# Designing a nanobody against a DUF2188 protein

The target is a DUF2188 domain-containing protein from Actinomycetes.

Target sequence: MSQPPVETYYENGKWKDKVEGKERAFKTFETKAEAQAAGRERAKELETEHIIKNMDGKISEKKSYGNDPRPPKGSRG

Starting nanobody, numbered sequentially along the chain: QVQLQESGGGLVQAGGSLRLSCAASGNIDSFDTVGWYRQAPGKEREFVAGIILRRIKLYADSVKGRFTISRDNAKNTVYLQMNSLKPEDTAVYYCAVQKDGDYRDASSYDYWGQGTQVTVSS

Predicted starting complex, target first:
């Protein structure tokens, strides 16, 4: 069963991280950079996607920390 | 359930160093933030340093470059190395853990230690 994604988003003047399907954020920060770092760490821990939204709620970035089939170019040697 | 006990406070001259320890009983890994707060007389408790999600270290601007937070998992202990101490660092220092929430919001922390006094003389 796959883990739900982690979202980094803006709400009520703060940047927040939550796991999709949960009602409350697990961390709240003053800056996007702080929230994005925490969301990335939780998404790595859960081996799931990290979805980053702008202040307007539009997705600006999605990253997968699960099984990624795209290897690095040539360097896998 | 977690119990926290600070130690390492005392009197020190400005420019000196102290290392605070926070010995924990119970599983602090289930908490997303382990942090240090301080409270000077007549002031609100303020965030000093924290470890978020066991990896991200954050510091208040007033202590960056002087204080270092670290953790010894085998001893279940969190440390605050305080260098280049100033009289304005004088406060009771508390360690605390937070399940989730804003790391700068003292009211959202779940367990607190008893505190250890740090006094920096000029």
């Amino acid at each position: 069963m796959s883990q739900p994604p982690v979202e980094t988003y803006y709400e009520n003047g703060k940047w927040k991280d939550k796991v999709e399907g949960k009602e409350r954020a697990f961390k709240t920060f003053e800056t996007k950079a702080e929230a994005q770092a925490a969301g990335r760490e939780r998404a790595k821990e859960l081996e799931t996607e990290h979805i980053i939204k702008n202040m307007d709620g539009k997705i600006s970035e999605k990253k997968s920390y699960g099984n990624d089939p795209r290897p690095p170019k040539g360097s896998r040697g | 359930q977690v119990q926290l006990q600070e130690s390492g406070g005392g009197l020190v001259q400005a420019g000196g160093s102290l290392r605070l320890s926070c010995a924990a009983s119970g599983n602090i890994d289930s908490f997303d933030t382990v942090g240090w707060y301080r409270q000077a007389p007549g002031k609100e408790r303020e965030f000093v340093a924290g470890i978020i999600l066991r990896r991200i270290k954050l510091y208040a601007d007033s202590v960056k470059g002087r204080f270092t937070i670290s953790r010894d998992n085998a001893k279940n202990t969190v440390y605050l190395q305080m260098n280049s101490l100033k009289p304005e660092d004088t406060a009771v220092y508390y360690c605390a853990v937070q399940k989730d929430g804003d790391y700068r919001d003292a009211s959202s922390y779940d367990y607190w230690g008893q505190g250890t006094q740090v006094t920096v003389s000029s």

All structures and binding changes described here are computational predictions, not experimental observations.

## CDR2 and its neighbouring loops

What happens when the binder takes three swaps together: arginine 55 to valine, isoleucine 56 to leucine and aspartate 102 to asparagine? The combination is predicted to be beneficial and becomes the parent sequence, the basis for further swaps. The starting design has no reliable placement on the target. Now Val55 in CDR2 rests against Glu41 of the target helix, and Leu56 against its Ala37 and Ala38. In CDR3, Asn102 touches target Thr28 and hydrogen-bonds to Glu30. Nonpolar side chains plausibly suit the alanine-bearing helix face, but no single swap can take the credit.

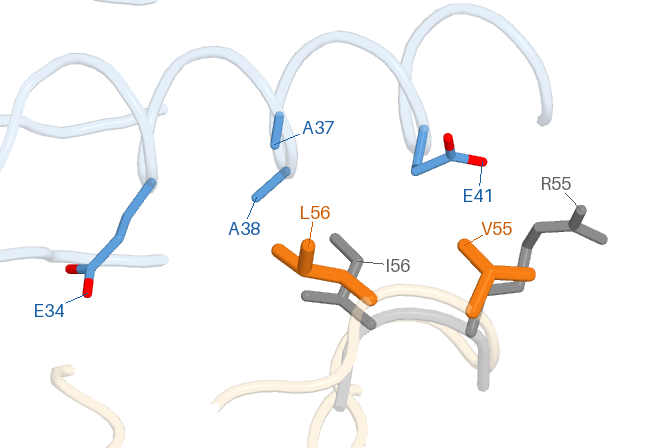
Isoleucine 56 to leucine and arginine 55 to valine near target Ala37, Ala38 and Glu41, with old side chains gray, new ones orange and target residues blue. The close-ups each come from a single predicted structure, whose polar contacts are dashed; a bond that most other predictions lack is treated as absent in the text.

What does leucine 56 to tryptophan do? It is predicted to be very harmful. Leucine fits against target Ala37 and Ala38, whereas the variant has no dependable pose. The indole is probably too bulky to sit so near the helix.

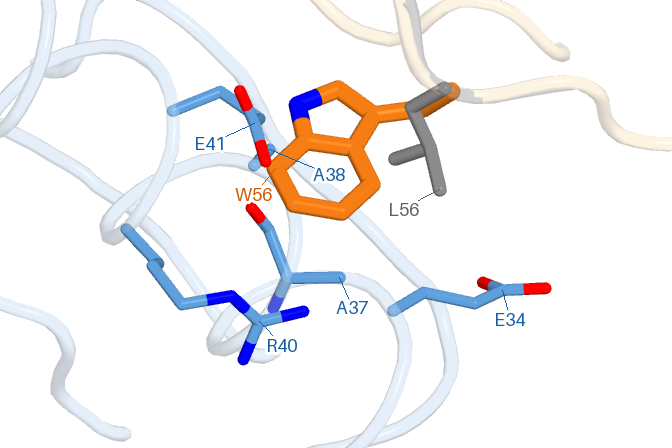
Leucine 56 to tryptophan, overlaid on the parent pose beside target Ala37, Ala38 and Glu41.

How does threonine 33 to alanine in CDR1 fare? The modelled interface deteriorates. Alanine lacks the hydroxyl available to Thr33 for its hydrogen bond with target Lys27, which may be why the binder's placement becomes uncertain.

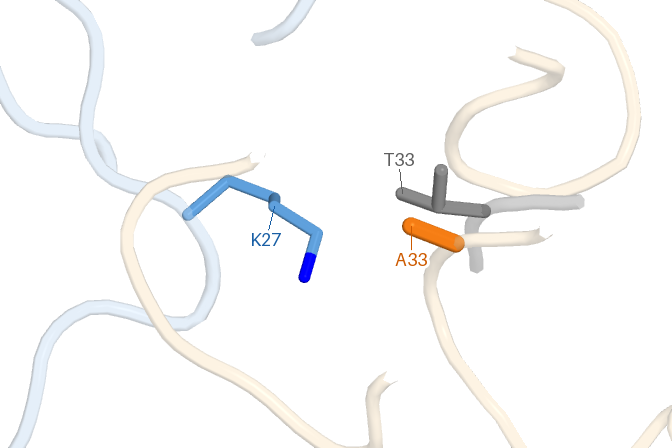
Threonine 33 to alanine beside target Lys27.

What if valine 55 to asparagine accompanies tyrosine 103 to glutamate? The pair is predicted to be severely damaging, leaving no clear pose. In the parent sequence, Val55 lies against target Glu41, while Tyr103 meets target Phe29 and Glu34 and hydrogen-bonds to the latter. Glutamate gives up the ring and could repel Glu34, though the polar asparagine may also contribute.

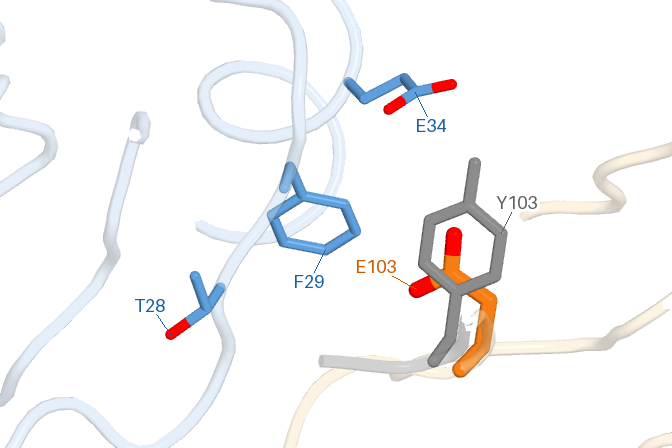
Tyrosine 103 to glutamate, overlaid on the parent pose near target Thr28, Phe29 and Glu34.

How about isoleucine 52 to tryptophan with lysine 99 to tyrosine? This trial is predicted to be strongly deleterious. Ile52 sits against Lys27 and Phe29 on the target strand, and Lys99 makes a backbone hydrogen bond with that same Lys27. The variant cannot be placed reliably, perhaps because one or both rings crowd the strand.

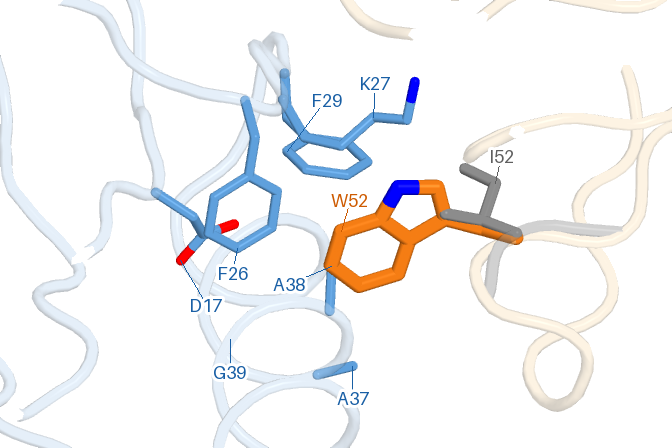
Isoleucine 52 to tryptophan, overlaid on the parent pose among target Lys27, Phe29 and Ala38.

What follows from leucine 53 to threonine? The swap is predicted to be harmful. Leu53 covers Ala38, Glu41 and Arg42 on the target helix, but with threonine the pose is unresolved. A hydroxyl may be poorly suited to a patch offering a methyl group and the hydrocarbon stems of charged residues.

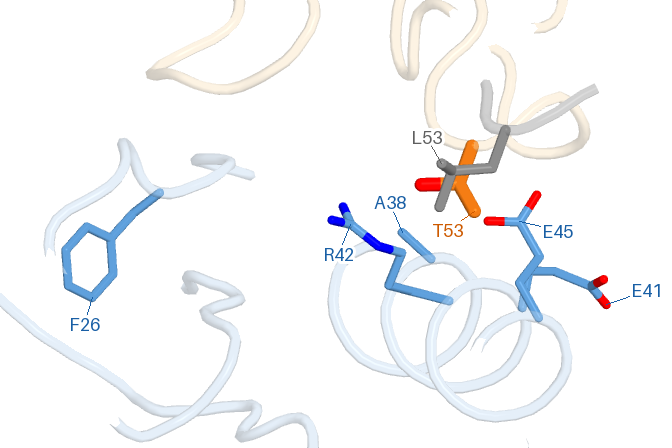
Leucine 53 to threonine near target Ala38, Glu41 and Arg42.

## Across the target's strand and helix

What comes of glycine 101 to isoleucine plus tyrosine 103 to phenylalanine, both in CDR3? The modelled interface deteriorates sharply, and no convincing pose remains. Gly101 pairs its backbone with those of target Phe26 and Thr28, a close approach that a branched side chain could obstruct. Phenylalanine also lacks the hydroxyl that tyrosine can offer target Glu34. This trial cannot separate the two effects.

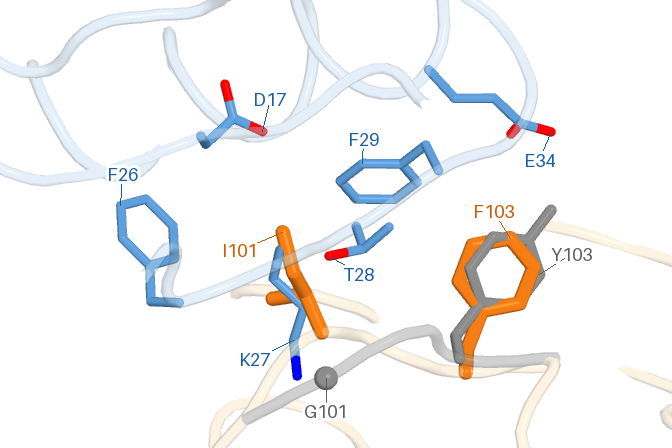
Glycine 101 to isoleucine and tyrosine 103 to phenylalanine, overlaid on the parent pose by target Phe26, Thr28, Phe29 and Glu34.

And valine 55 to glutamate with glycine 101 to serine? Together they are predicted to be highly damaging, with the binder's position left in doubt. Glutamate puts a negative charge where valine touches target Glu41, and even serine might disturb the backbone pairing with target Phe26 and Thr28.

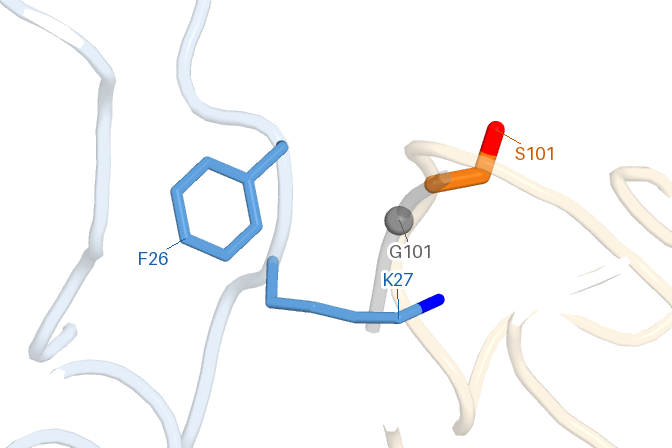
Glycine 101 to serine beside target Phe26 and Lys27.

How does the binder respond to aspartate 32 to leucine, leucine 56 to glutamate and asparagine 102 to glycine? The set is predicted to be very harmful and yields no trustworthy pose. Asp32 touches target Lys27 and forms a salt bridge with target Arg42, which leucine cannot do. The other swaps bring charge toward target Ala37 and Ala38 and remove the side chain beside target Thr28 and Glu30. Any of these could matter.

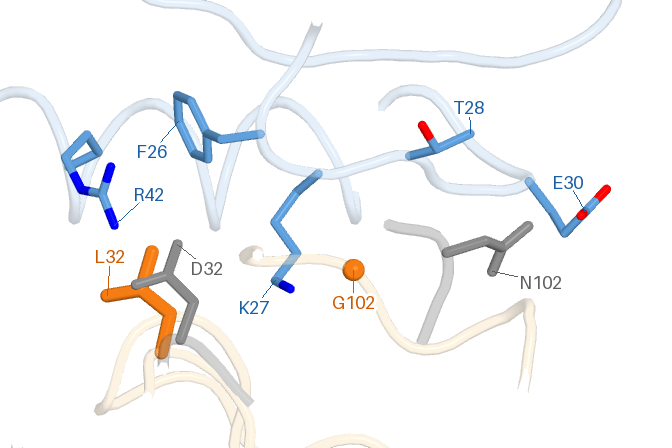
Aspartate 32 to leucine and asparagine 102 to glycine, overlaid on the parent pose near target Lys27, Thr28, Glu30 and Arg42.

What about leucine 56 to phenylalanine alongside glycine 101 to alanine? They are predicted to be strongly deleterious. Both add bulk where the binder comes close, at target Ala37 and Ala38 and along the Phe26 and Thr28 backbone. Crowding at either site could explain why the variant has no settled placement.

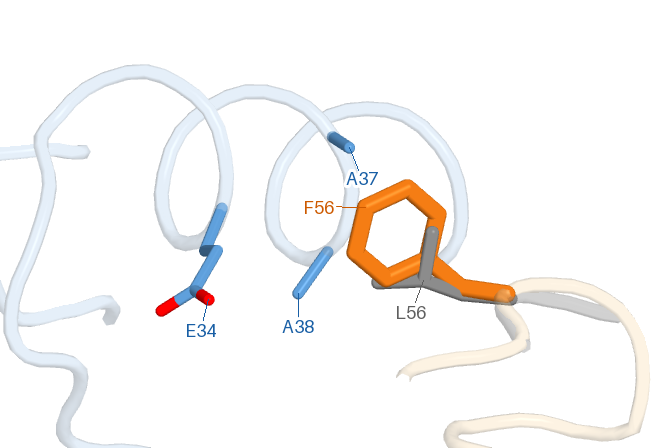
Leucine 56 to phenylalanine, overlaid on the parent pose beside target Glu34, Ala37 and Ala38.

What is the effect of isoleucine 52 to valine with leucine 53 to valine? The modelled interface improves, and both swaps enter the parent sequence. Val52 keeps the contacts with target Lys27 and Phe29. Val53 still meets target Ala38 and Glu41 but trades Arg42 for Lys27. Nearby, binder Asp32 goes from touching Lys27 to forming a salt bridge with it, while Thr33 loses its hydrogen bond and Leu58 leaves target Glu34. Smaller nonpolar side chains may let the loops settle more comfortably.

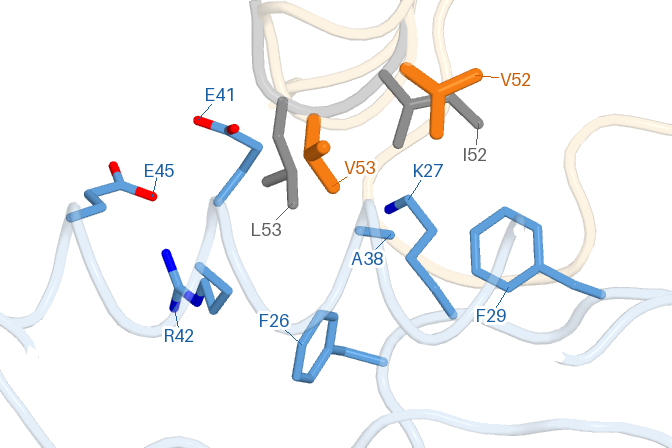
Leucine 53 to valine and isoleucine 52 to valine among target Lys27, Phe29, Ala38 and Glu41.

## CDR3 and the flanking CDR2 positions

What does glycine 101 to isoleucine do alone? It is predicted to be severely damaging. Backbone pairing with target Phe26 and Thr28 gives way to an uncertain pose. Here the swap is isolated, supporting the inference that this position needs glycine's small size or backbone freedom.

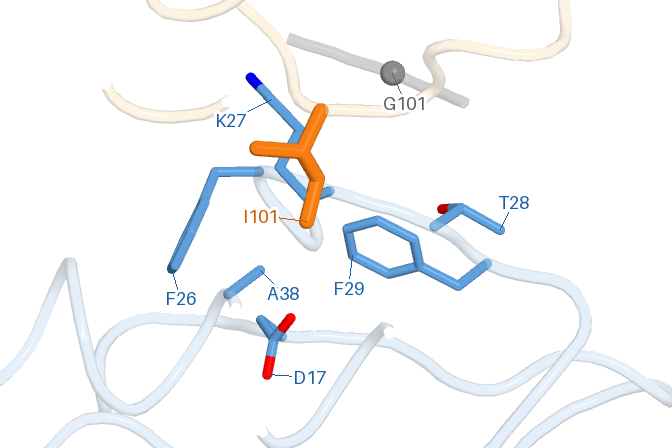
Glycine 101 to isoleucine, overlaid on the parent pose against target Phe26, Lys27 and Thr28.

What if valine 55 to arginine and asparagine 102 to aspartate restore two starting residues? The reversal is predicted to be deleterious. These positions still touch target Glu41 and Thr28, respectively, and Leu58 gains contact with target Phe29 and Glu34. However, Gly101 loses its backbone bond to Thr28, Tyr103 no longer rests against Glu34, and binder Arg104 approaches the like-charged target Lys14. Repulsion between Asp102 and target Glu30 might shift CDR3, though arginine's part is not separable.

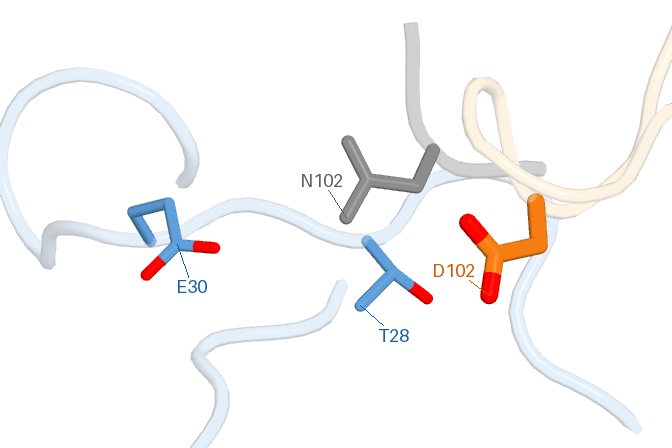
Asparagine 102 to aspartate near target Thr28 and Glu30.

How do leucine 56 to tyrosine, aspartate 100 to tyrosine and tyrosine 103 to lysine perform together? The modelled interface deteriorates greatly, with no reliable pose. Large rings replace the side chains lying against target Ala37, Ala38 and Phe26, while the ring against target Phe29 and Glu34 disappears. Crowding and lost aromatic packing are both plausible causes.

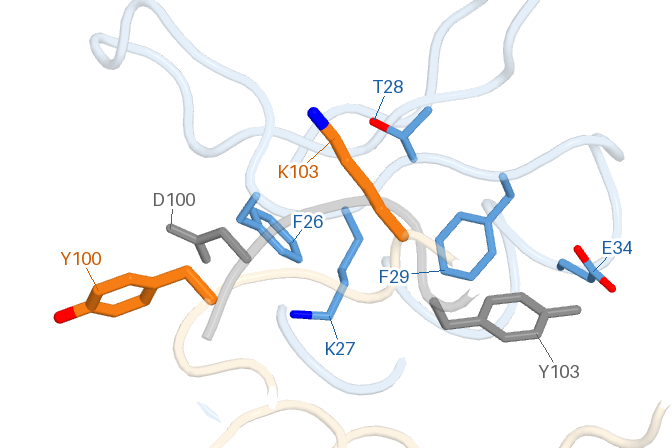
Tyrosine 103 to lysine and aspartate 100 to tyrosine, overlaid on the parent pose near target Phe26, Phe29 and Glu34.

What results from lysine 99 to arginine, aspartate 100 to arginine and asparagine 102 to arginine? This trial is predicted to be very harmful. The original residues follow the target strand, meeting Lys27, Phe26 and Thr28, respectively, but the variant's placement is unclear. A cluster of long, positive side chains may fit poorly there, especially near Lys27.

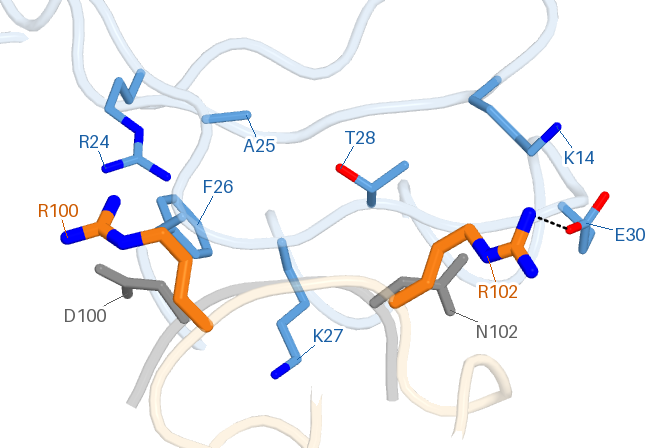
Asparagine 102 to arginine and aspartate 100 to arginine, overlaid on the parent pose along target Phe26, Lys27 and Thr28.

How does leucine 58 to phenylalanine in CDR2 fare? It is predicted to be highly advantageous and joins the parent sequence. Leu58 has no consistent target contact, whereas Phe58 lies against Glu34 on the target helix. Binder Val52 meanwhile loses touch with target Lys27. The broad ring probably covers surface that leucine cannot steadily reach.

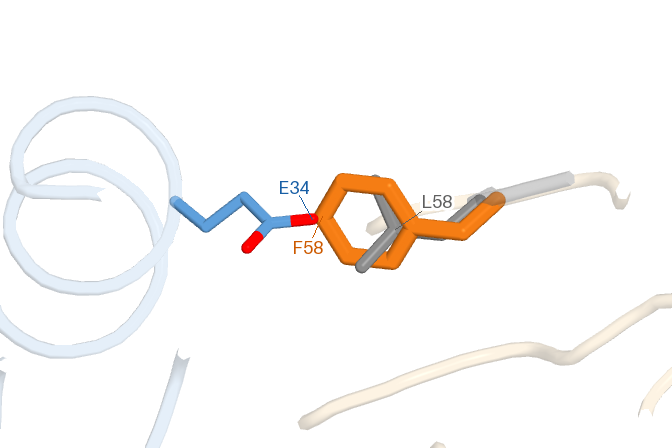
Leucine 58 to phenylalanine beside target Glu34.

What happens with aspartate 100 to serine? The swap is predicted to be harmful. Serine still touches target Phe26, Val52 regains target Lys27, and Asn102 regains a hydrogen bond to target Glu30. The contacts do not explain this outcome, though the lost negative charge may matter.

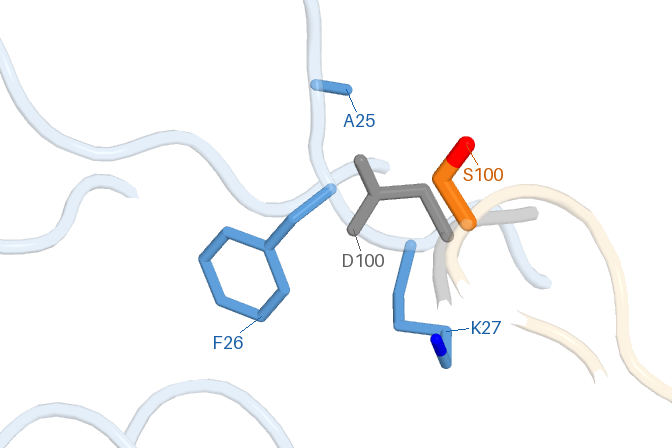
Aspartate 100 to serine near target Ala25, Phe26 and Lys27.

What about valine 55 to glutamine with glycine 101 to tyrosine? The pair is predicted to be strongly deleterious and leaves the pose undetermined. Glutamine adds polarity beside target Glu41, and tyrosine adds a ring where the backbone pairs with target Phe26 and Thr28. The result fits a need for glycine without isolating it.

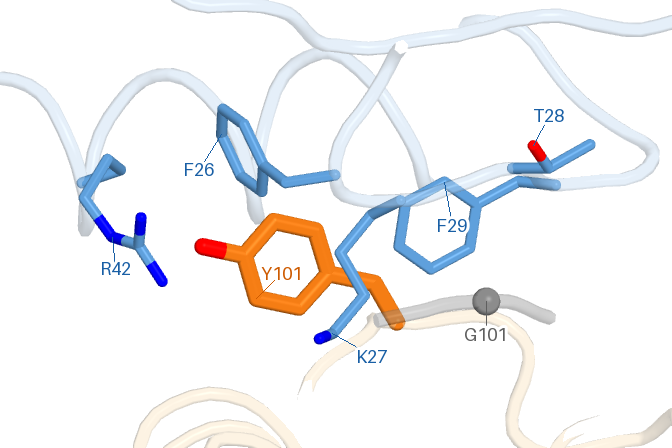
Glycine 101 to tyrosine, overlaid on the parent pose near target Phe26, Lys27 and Thr28.

What does tyrosine 103 to leucine change? The modelled interface deteriorates steeply. Tyrosine lies against target Phe29 and Glu34 and hydrogen-bonds to Glu34, while leucine only grazes target Thr28 and Phe29. Binder Thr33 and Val52 gain contact with target Lys27, but Val53 loses both Lys27 and Ala38. Nonpolar character alone seems unable to replace tyrosine's reach, ring and hydroxyl.

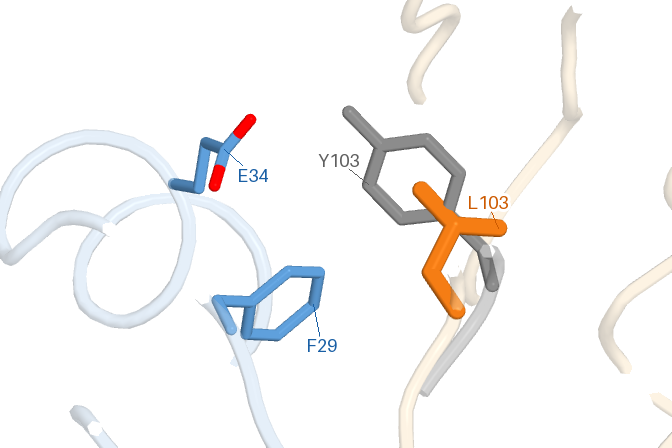
Tyrosine 103 to leucine beside target Phe29 and Glu34.

## The whole interface

The best design is: QVQLQESGGGLVQAGGSLRLSCAASGNIDSFDTVGWYRQAPGKEREFVAGIVVRVLKFYADSVKGRFTISRDNAKNTVYLQMNSLKPEDTAVYYCAVQKDGNYRDASSYDYWGQGTQVTVSS

It carries Val52, Val53, Val55, Leu56, Phe58 and Asn102 in place of the starting residues. Its modelled interface improves greatly over the start and is predicted with confidence.

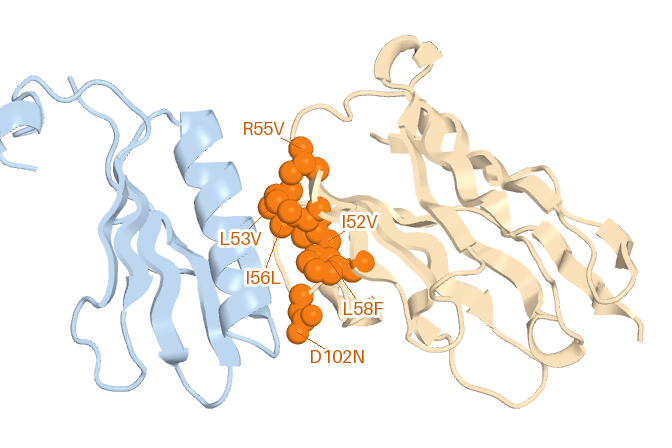
The final complex, with the target pale blue, the binder pale orange and side chains that differ from the start as orange spheres.

Along the target strand, the predictions favor a close-fitting CDR3. Gly101 pairs with the backbone of target Phe26 and Thr28, flanked by Lys99, Asp100 and Asn102, while Tyr103 spans target Phe29 and Glu34. Toward the helix, they favor compact nonpolar side chains at binder positions 52, 53 and 55, leucine at 56 over the target's alanines, and an aromatic ring at 58. In CDR1, Asp32 supplies a negative charge for target Lys27 and Arg42.

The predictions argue most directly against isoleucine at binder position 101, tryptophan at 56 and leucine at 103, and less strongly against alanine at 33, threonine at 53 and serine at 100. Combined swaps also suggest avoiding any side chain at 101, a large ring at 52, negative charges facing the helix at 55 or 56, and clustered arginines along the strand.